# Nanobody mutations at a tyrosine site on a HIT-like protein

A tyrosine on a β-strand, neighbored by loops bearing charged residues and prolines, marked the nanobody's site on the putative 13.2 kDa HIT-like protein of the hisE 3' region. All structures and outcomes here were computed from models of the interface, not measured.

Target sequence: MSNKSYDGNNIFAQILRGELPCEKVHENERVLAFYDKYPDAPVHILVVPKSQYTSYDDFILKASAEEIVNFFKTVREITHKYNGYRLVTNYGENGEQVIPHFHVNILGGKRLGKHVSL

Starting nanobody: QVQLVESGGSLVQPGGSLRLSCAASGRTDDVLAMGWFRQAPGKEREFVAAINLLSDSTNYADSAKGRFTLSRDNTKNTVYLQMNSLKPDDTAVYYCAAREYAFLSTDPEDYYYWGQGTQVTVSS

In silico complex, binder last:
Amino acid sequence: MSNKSYDGNNIFAQILRGELPCEKVHENERVLAFYDKYPDAPVHILVVPKSQYTSYDDFILKASAEEIVNFFKTVREITHKYNGYRLVTNYGENGEQVIPHFHVNILGGKRLGKHVSL
Amino acid sequence: QVQLVESGGSLVQPGGSLRLSCAASGRTDDVLAMGWFRQAPGKEREFVAAINLLSDSTNYADSAKGRFTLSRDNTKNTVYLQMNSLKPDDTAVYYCAAREYAFLSTDPEDYYYWGQGTQVTVSS
């Protein structure tokens, strides 16, 4: 049903091309991680695959098993040094996805409270 | 409940060097980034440099790159700004700032804790 192609004008694509700066946390051949400029927690890191996936759904449907495993092992390489954290990825309007490039948020640095406040 | 005290501001000749210090006290465990801003007469406060206290990564303004170096002494909760090759345009009050977020923002409104400032004057 959704047939959205990847829109390369999004801010994460610009960061990946080096057109916008970022404060890097980690980088390997397929993944870039950097601090969120507008953090929701004292530690707020965005983990982004370099390949063009629009969302979690897109990533799981299109990426190879090796890429999926490598991505989440990269997330673990970042998170292992923190005393508690939350992993969040947003999808669609109800999930409040703003940037159409798949990413995982790492949130930490203090006690985070409830998942959702409605 | 974080107090920042700057020191080291002085009068120097062009081309000279100066080292600024900022000592943090109080509830410093929650401070994740510290940095320096400066304000010349008649101008807005501008970003100079900041350091991430979790990773020691740094961010420098273009005007500071290659001339200024941030470092810290974790045992003393102190951040240092080494300023080399000073120019008359570097004349300003230098303010230490701190925040409880790891991102090294360049916006002074993102920093909650501030020192009282230390004067740096580079005579022409």
């Amino acid at each position: 049903m959704s047939n959205k192609s990847y829109d390369g004008n999004n801010i994460f694509a610009q960061i990946l091309r080096g057109e916008l700066p970022c404060e890097k946390v980690h980088e390997n051949e397929r993944v870039l991680a950097f601090y969120d400029k507008y953090p929701d927690a004292p530690v707020h890191i965005l983990v982004v695959p370099k390949s063009q996936y629009t969302s979690y759904d897109d990533f799981i449907l299109k990426a190879s098993a090796e890429e999926i495993v490598n991505f989440f092992k990269t997330v673990r390489e970042i998170t292992h040094k923190y005393n508690g954290y939350r992993l969040v990825t947003n999808y669609g309007e109800n999930g409040e996805q703003v940037i159409p490039h798949f990413h995982v948020n790492i949130l930490g640095g203090k006690r985070l409270g409830k998942h959702v406040s409605l | 409940q974080v107090q920042l005290v700057e020191s080291g501001g002085s009068l120097v000749q062009p081309g000279g060097s100066l080292r600024l210090s900022c000592a943090a006290s109080g509830r410093t465990d929650d401070v994740l980034a510290m940095g320096w801003f400066r304000q010349a007469p008649g101008k807005e406060r501008e970003f100079v440099a900041a350091i991430n206290l979790l990773s020691d990564s740094t961010n420098y303004a273009d005007s500071a790159k290659g001339r200024f170096t941030l470092s810290r002494d974790n045992t003393k909760n102190t951040v240092y700004l080494q300023m080399n090759s000073l120019k008359p345009d570097d004349t300003a009050v230098y303010y230490c700032a701190a925040r409880e977020y790891a991102f090294l923002s360049t916006d002074p409104e993102d920093y909650y804790y501030w020192g009282q400032g230390t004067q740096v004057t580079v005579s022409s």

Numbering runs sequentially along each chain rather than by an antibody scheme. Initially, the binder's CDR3 loop covered the target's Tyr35 and the residues following it, CDR2 reached Glu23 and Tyr35, and CDR1 touched Pro42. Each step tested one binder mutation against the current lead, at first the starting design.

## 1. Glutamate 100 to valine

The binder's Glu100, in CDR3, only grazed the target's Pro42. Valine came out behind in the prediction. No reliable pose emerged, and so faint an original contact does not explain why.

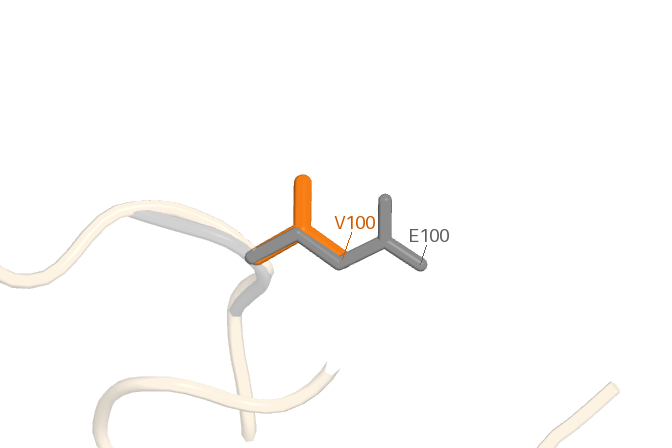
Glutamate 100 to valine, overlaid on the earlier pose, with the old side chain gray and the new one orange; target residues, blue in these close-ups, are too distant to appear. Here and below, any dashes link polar atoms that lie close in one sampled model; some don't hold up in repeat predictions, and the text doesn't count them.

## 2. Leucine 104 to tryptophan

Leu104, in CDR3, lay against the target's Glu23 and hydrogen-bonded to it through the backbone. Predicted affinity was lower with tryptophan. The variant could not be placed confidently, perhaps because the bulky indole crowded Glu23.

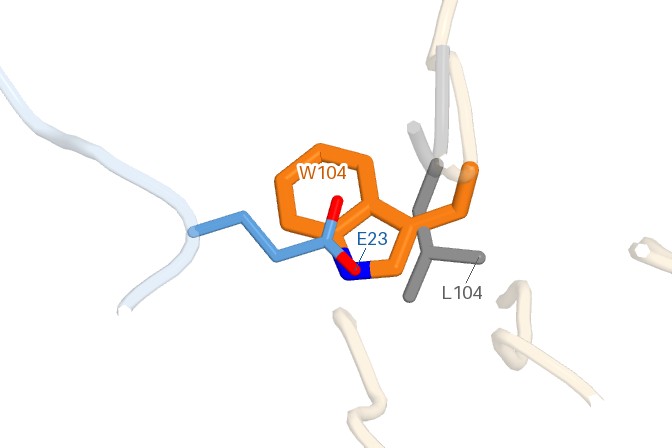
Leucine 104 to tryptophan, overlaid on the earlier pose, beside the target's Glu23.

## 3. Aspartate 107 to glutamate

Asp107, further along CDR3, had no persistent contact with the target. Glutamate was predicted to be advantageous and was carried forward in the current lead. The longer acid made no lasting contact either, leaving the gain unexplained.

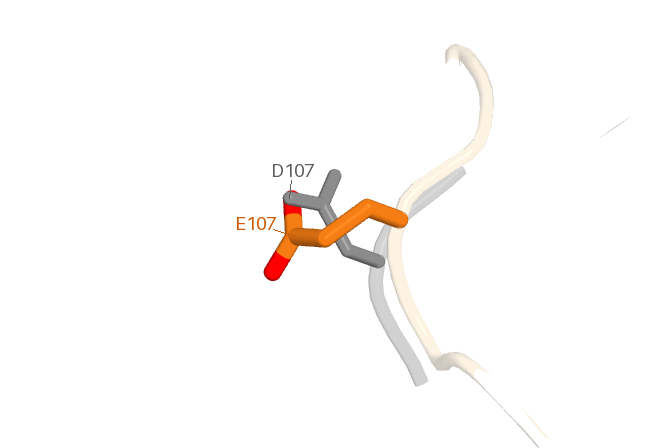
Aspartate 107 to glutamate, with no target residue near enough to draw.

## 4. Leucine 54 to tyrosine

In CDR2, Leu54 brushed the target's Tyr35, Val43 and Tyr82. Tyrosine fell far behind in the prediction. Its binding arrangement was uncertain, and the long, rigid ring may not have fitted among these side chains.

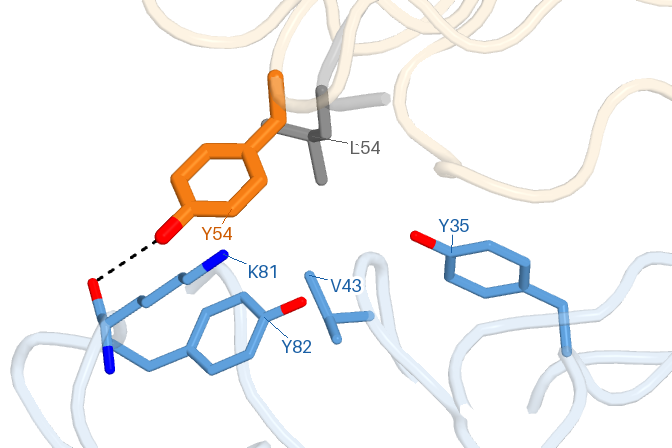
Leucine 54 to tyrosine, near the target's Tyr35, Val43, Lys81 and Tyr82.

## 5. Asparagine 52 to glycine

Asn52, in CDR2, hydrogen-bonded to the target's Glu23. Glycine was predicted to be severely damaging. No dependable pose remained, plausibly because the carboxylate lost its amide partner and the binder's loop became more flexible.

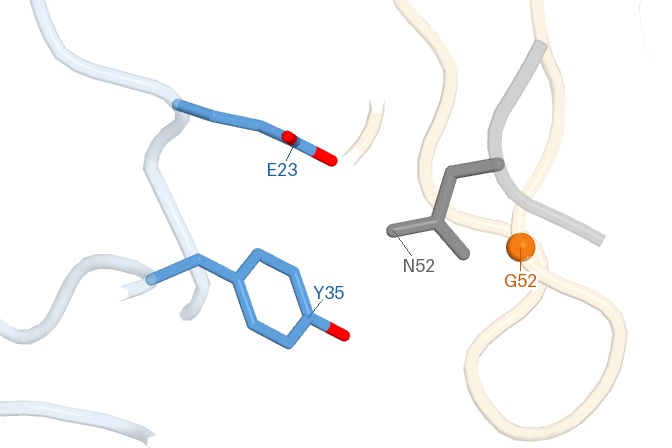
Asparagine 52 to glycine, with the target's Glu23 and Tyr35.

## 6. Tyrosine 101 to aspartate

The CDR3 residue Tyr101 rested on the target's Pro39, Ala41 and Pro42. With aspartate, predicted affinity was much lower. The model settled on no clear placement. Proline rings pair well with aromatic faces, and a short, charged group was probably a poor substitute on this nonpolar patch.

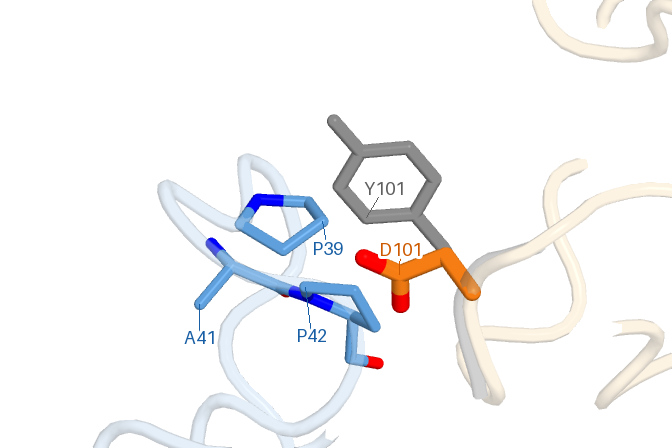
Tyrosine 101 to aspartate, overlaid on the earlier pose, by the target's Pro39, Ala41 and Pro42.

## 7. Phenylalanine 103 to leucine

Phe103, in CDR3, nestled against the target's Tyr35, Asp36 and Lys37. Leucine came out far behind in the prediction. Its pose was unreliable, suggesting that a branched hydrophobic group could not stand in for the flat ring.

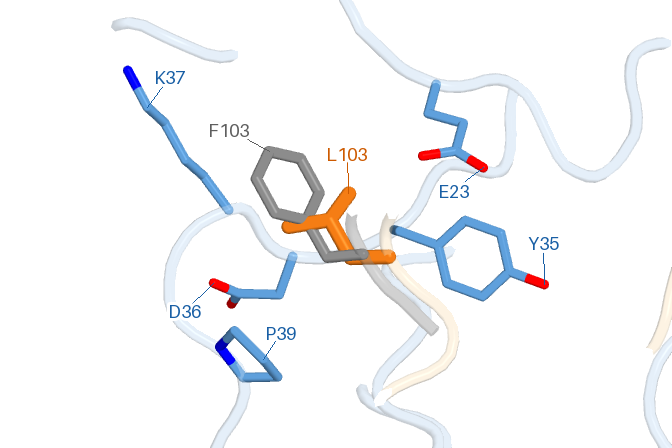
Phenylalanine 103 to leucine, among the target's Glu23, Tyr35, Asp36, Lys37 and Pro39.

## 8. Phenylalanine 103 to tryptophan

Tryptophan offered a larger ring where the binder's Phe103 met the target's Tyr35, Asp36 and Lys37. The mutation was predicted to be highly damaging. Again the complex was poorly defined, so the site appeared to select for shape and size beyond aromatic character.

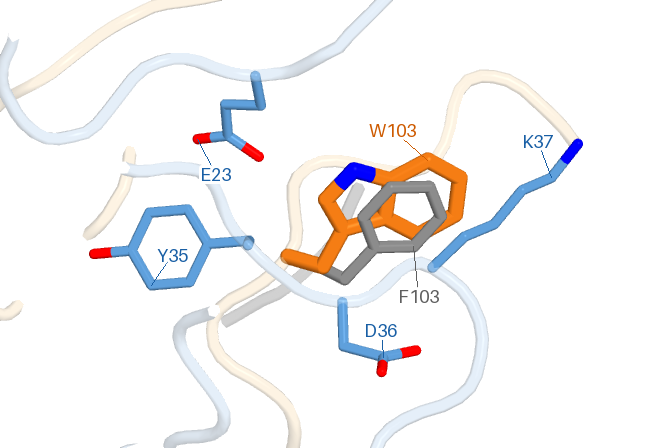
Phenylalanine 103 to tryptophan, with the target's Glu23, Tyr35, Asp36 and Lys37.

## 9. Asparagine 52 to threonine

Threonine put a hydroxyl in place of the binder's Asn52 amide, which bonded to the target's Glu23. Predicted affinity dropped sharply. No trustworthy pose was found. Together with glycine, this suggested that the bond depended on asparagine's reach and geometry.

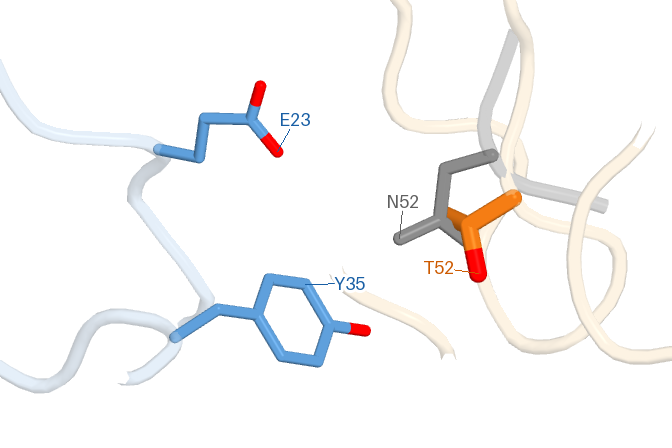
Asparagine 52 to threonine, near the target's Glu23 and Tyr35.

## 10. Leucine 104 to threonine

The binder's Leu104 met the target's Glu23 through packing and a backbone hydrogen bond. Threonine came out far ahead in the prediction and joined Glu107 in the current lead.

Thr104 kept both interactions and added a side-chain hydrogen bond to Glu23. In the binder's CDR2, Asn52 and Leu54 now packed against the target's Tyr35, while Ser57 exchanged its hydrogen bond to Glu23 for packing. A compact, hydroxyl-bearing side chain probably suited the carboxylate and let the neighboring loop settle closer.

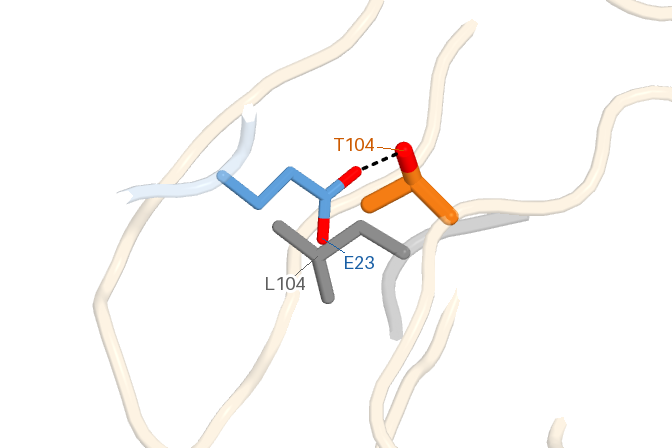
Leucine 104 to threonine, beside the target's Glu23.

## 11. Tyrosine 101 to leucine

Leucine offered a nonpolar replacement for the binder's Tyr101, which covered the target's Pro39, Ala41 and Pro42. It was predicted to be very damaging. Like aspartate, it gave no convincing pose, implying that the patch favored a broad ring over hydrophobicity alone.

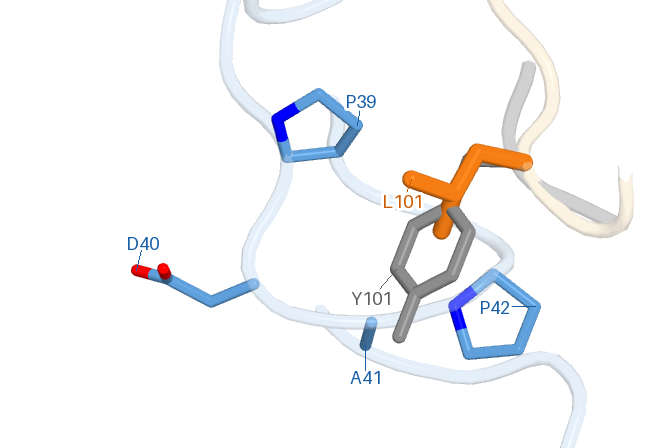
Tyrosine 101 to leucine, with the target's Pro39, Asp40, Ala41 and Pro42.

## 12. Arginine 99 to phenylalanine

Arg99, early in CDR3, made only glancing contact with the target's Pro39. Phenylalanine left predicted affinity much lower. The ring found no stable partner on the target, the binder's Leu54 and Phe103 lost their packing on Tyr35, and its Ser57 lost that on Glu23. Arginine may have supported the binding loops indirectly.

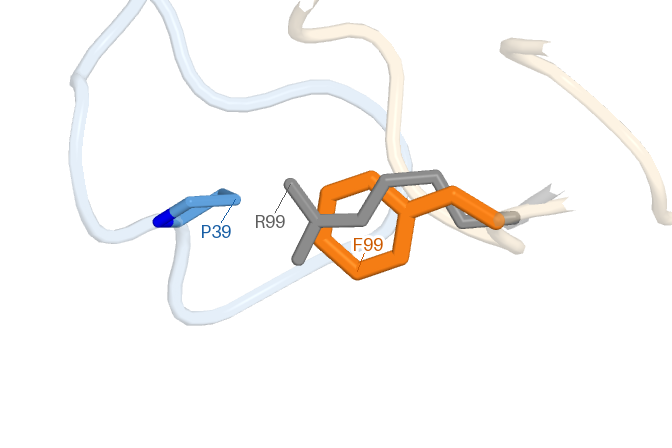
Arginine 99 to phenylalanine, near the target's Pro39.

## 13. Serine 57 to arginine

Ser57, in CDR2, sat against the target's Glu23. Arginine finished far behind in the prediction. Although a salt bridge was conceivable, no confident placement resulted. The long side chain may have lacked room or been repelled by the target's Lys24.

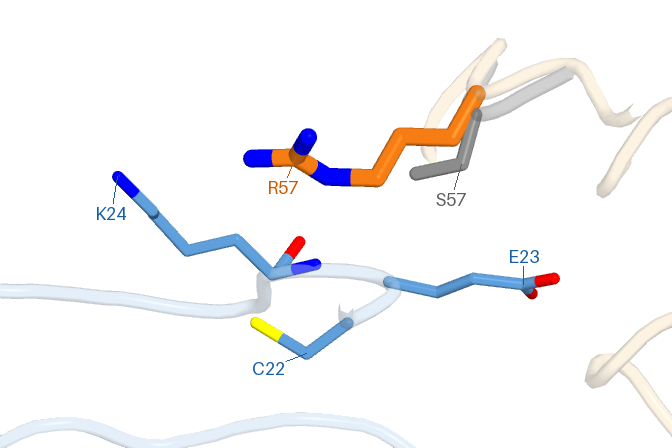
Serine 57 to arginine, overlaid on the earlier pose, by the target's Cys22, Glu23 and Lys24.

## 14. Alanine 102 to tryptophan

Ala102, in CDR3, packed against the target's Tyr35 and formed a backbone-to-backbone hydrogen bond with Pro42. Tryptophan was predicted to be severely damaging. The pose became uncertain, probably because backbones this close left no space for an indole.

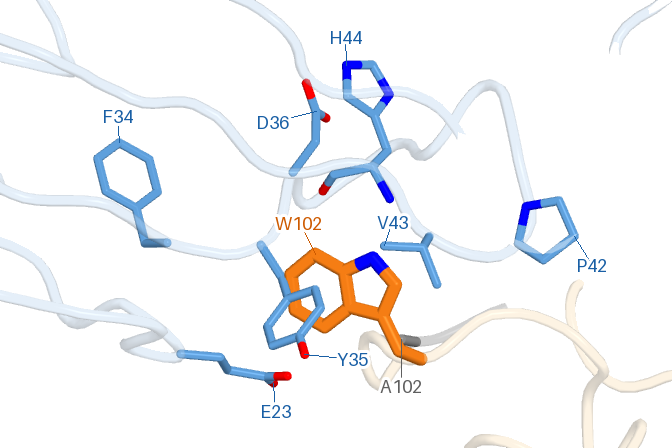
Alanine 102 to tryptophan, overlaid on the earlier pose, amid target residues including Tyr35, Pro42 and Val43.

## 15. Serine 55 to threonine

Ser55, in CDR2, lightly touched the target's Lys24 and Tyr35. Predicted affinity was far lower with threonine. The new residue did pack against Tyr35, so the contacts did not account for the decline.

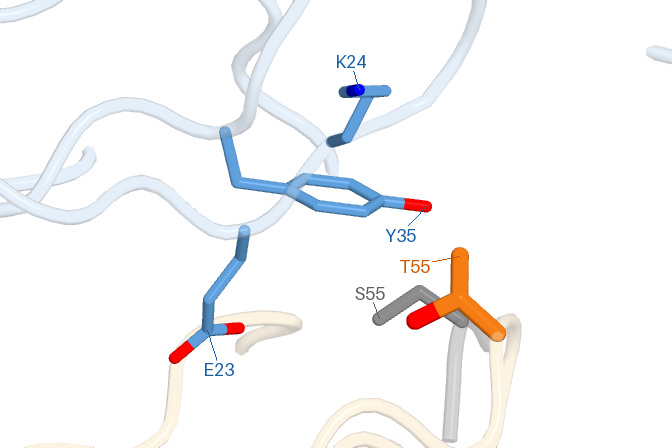
Serine 55 to threonine, with the target's Glu23, Lys24 and Tyr35.

## 16. Threonine 104 to asparagine

The binder's Thr104 packed on the target's Glu23 and hydrogen-bonded to it through backbone and side chain. Asparagine came out far behind in the prediction. It retained all these interactions, but the binder's Leu54 no longer packed on the target's Tyr35. Threonine's advantage therefore seemed to involve its shape as well as its hydrogen bond.

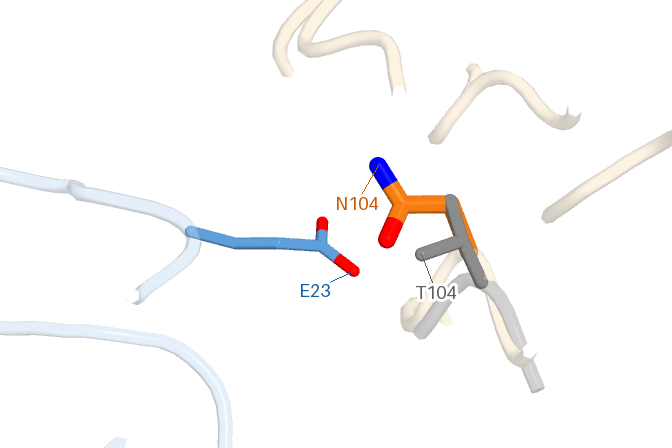
Threonine 104 to asparagine, beside the target's Glu23.

## 17. Phenylalanine 103 to alanine

In the current lead, Phe103 contacted the target's Glu23, Tyr35, Asp36 and Lys37. Alanine was predicted to be damaging. It packed only on the target's Pro39, while the binder's Ser55 gained packing on Tyr35. The small residue may have allowed a shift that partly offset the missing ring.

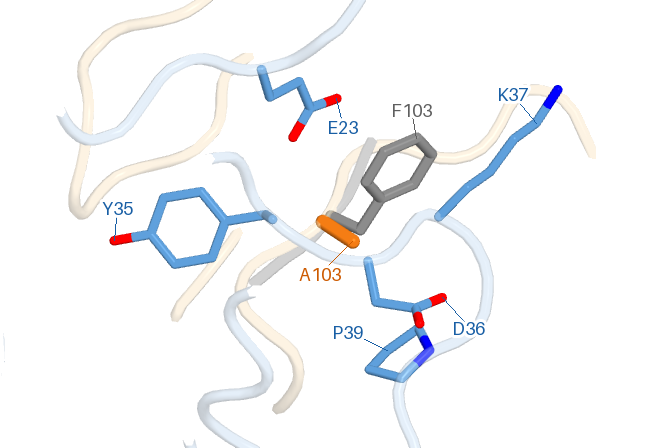
Phenylalanine 103 to alanine, among the target's Glu23, Tyr35, Asp36, Lys37 and Pro39.

## 18. Leucine 54 to proline

The binder's Leu54 now leaned on the target's Tyr35. Proline lowered predicted affinity. It merely skimmed that ring, likely lacking leucine's reach, and may also have constrained the CDR2 backbone.

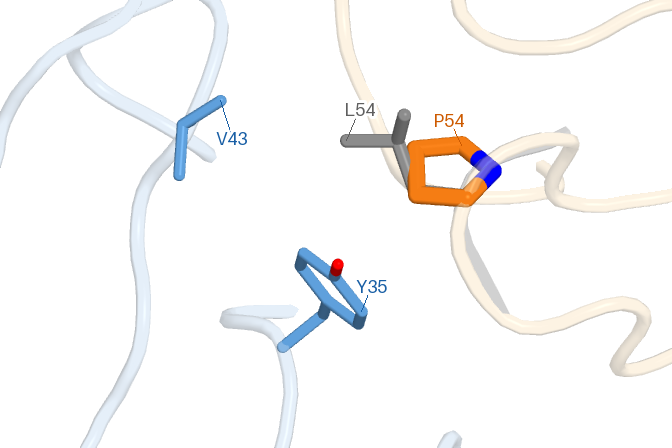
Leucine 54 to proline, near the target's Tyr35 and Val43.

## The final design and the target's preferences

The best design carried aspartate 107 to glutamate and leucine 104 to threonine. It came out far ahead of the start in the prediction, and its modelled interface was moderately confident.

Final nanobody: QVQLVESGGSLVQPGGSLRLSCAASGRTDDVLAMGWFRQAPGKEREFVAAINLLSDSTNYADSAKGRFTLSRDNTKNTVYLQMNSLKPDDTAVYYCAAREYAFTSTEPEDYYYWGQGTQVTVSS

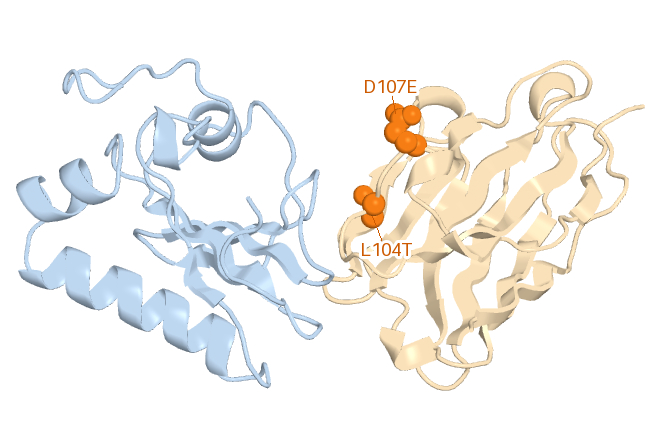
The final complex, with the target pale blue, the binder pale orange and the mutated side chains as orange spheres.

The predictions favored a closely fitted CDR3. This meant tyrosine at binder position 101 over the target's Pro39, Ala41 and Pro42, a small residue at 102 for the backbone bond to Pro42, and phenylalanine at 103 against Tyr35 through Lys37. The target's Glu23 was best served by compact, neutral hydrogen-bond donors, specifically the binder's Asn52 and Thr104.

Around this core, the models preferred binder Leu54 against the target's Tyr35, serines at 55 and 57, and Arg99, Glu100 and Glu107 despite their little or no target contact. They disfavored bulky replacements at 54, 57, 102 and 104, loss of the ring at 101, and both larger and smaller residues at 103. Even conservative mutations that preserved or added a contact could lower predicted affinity.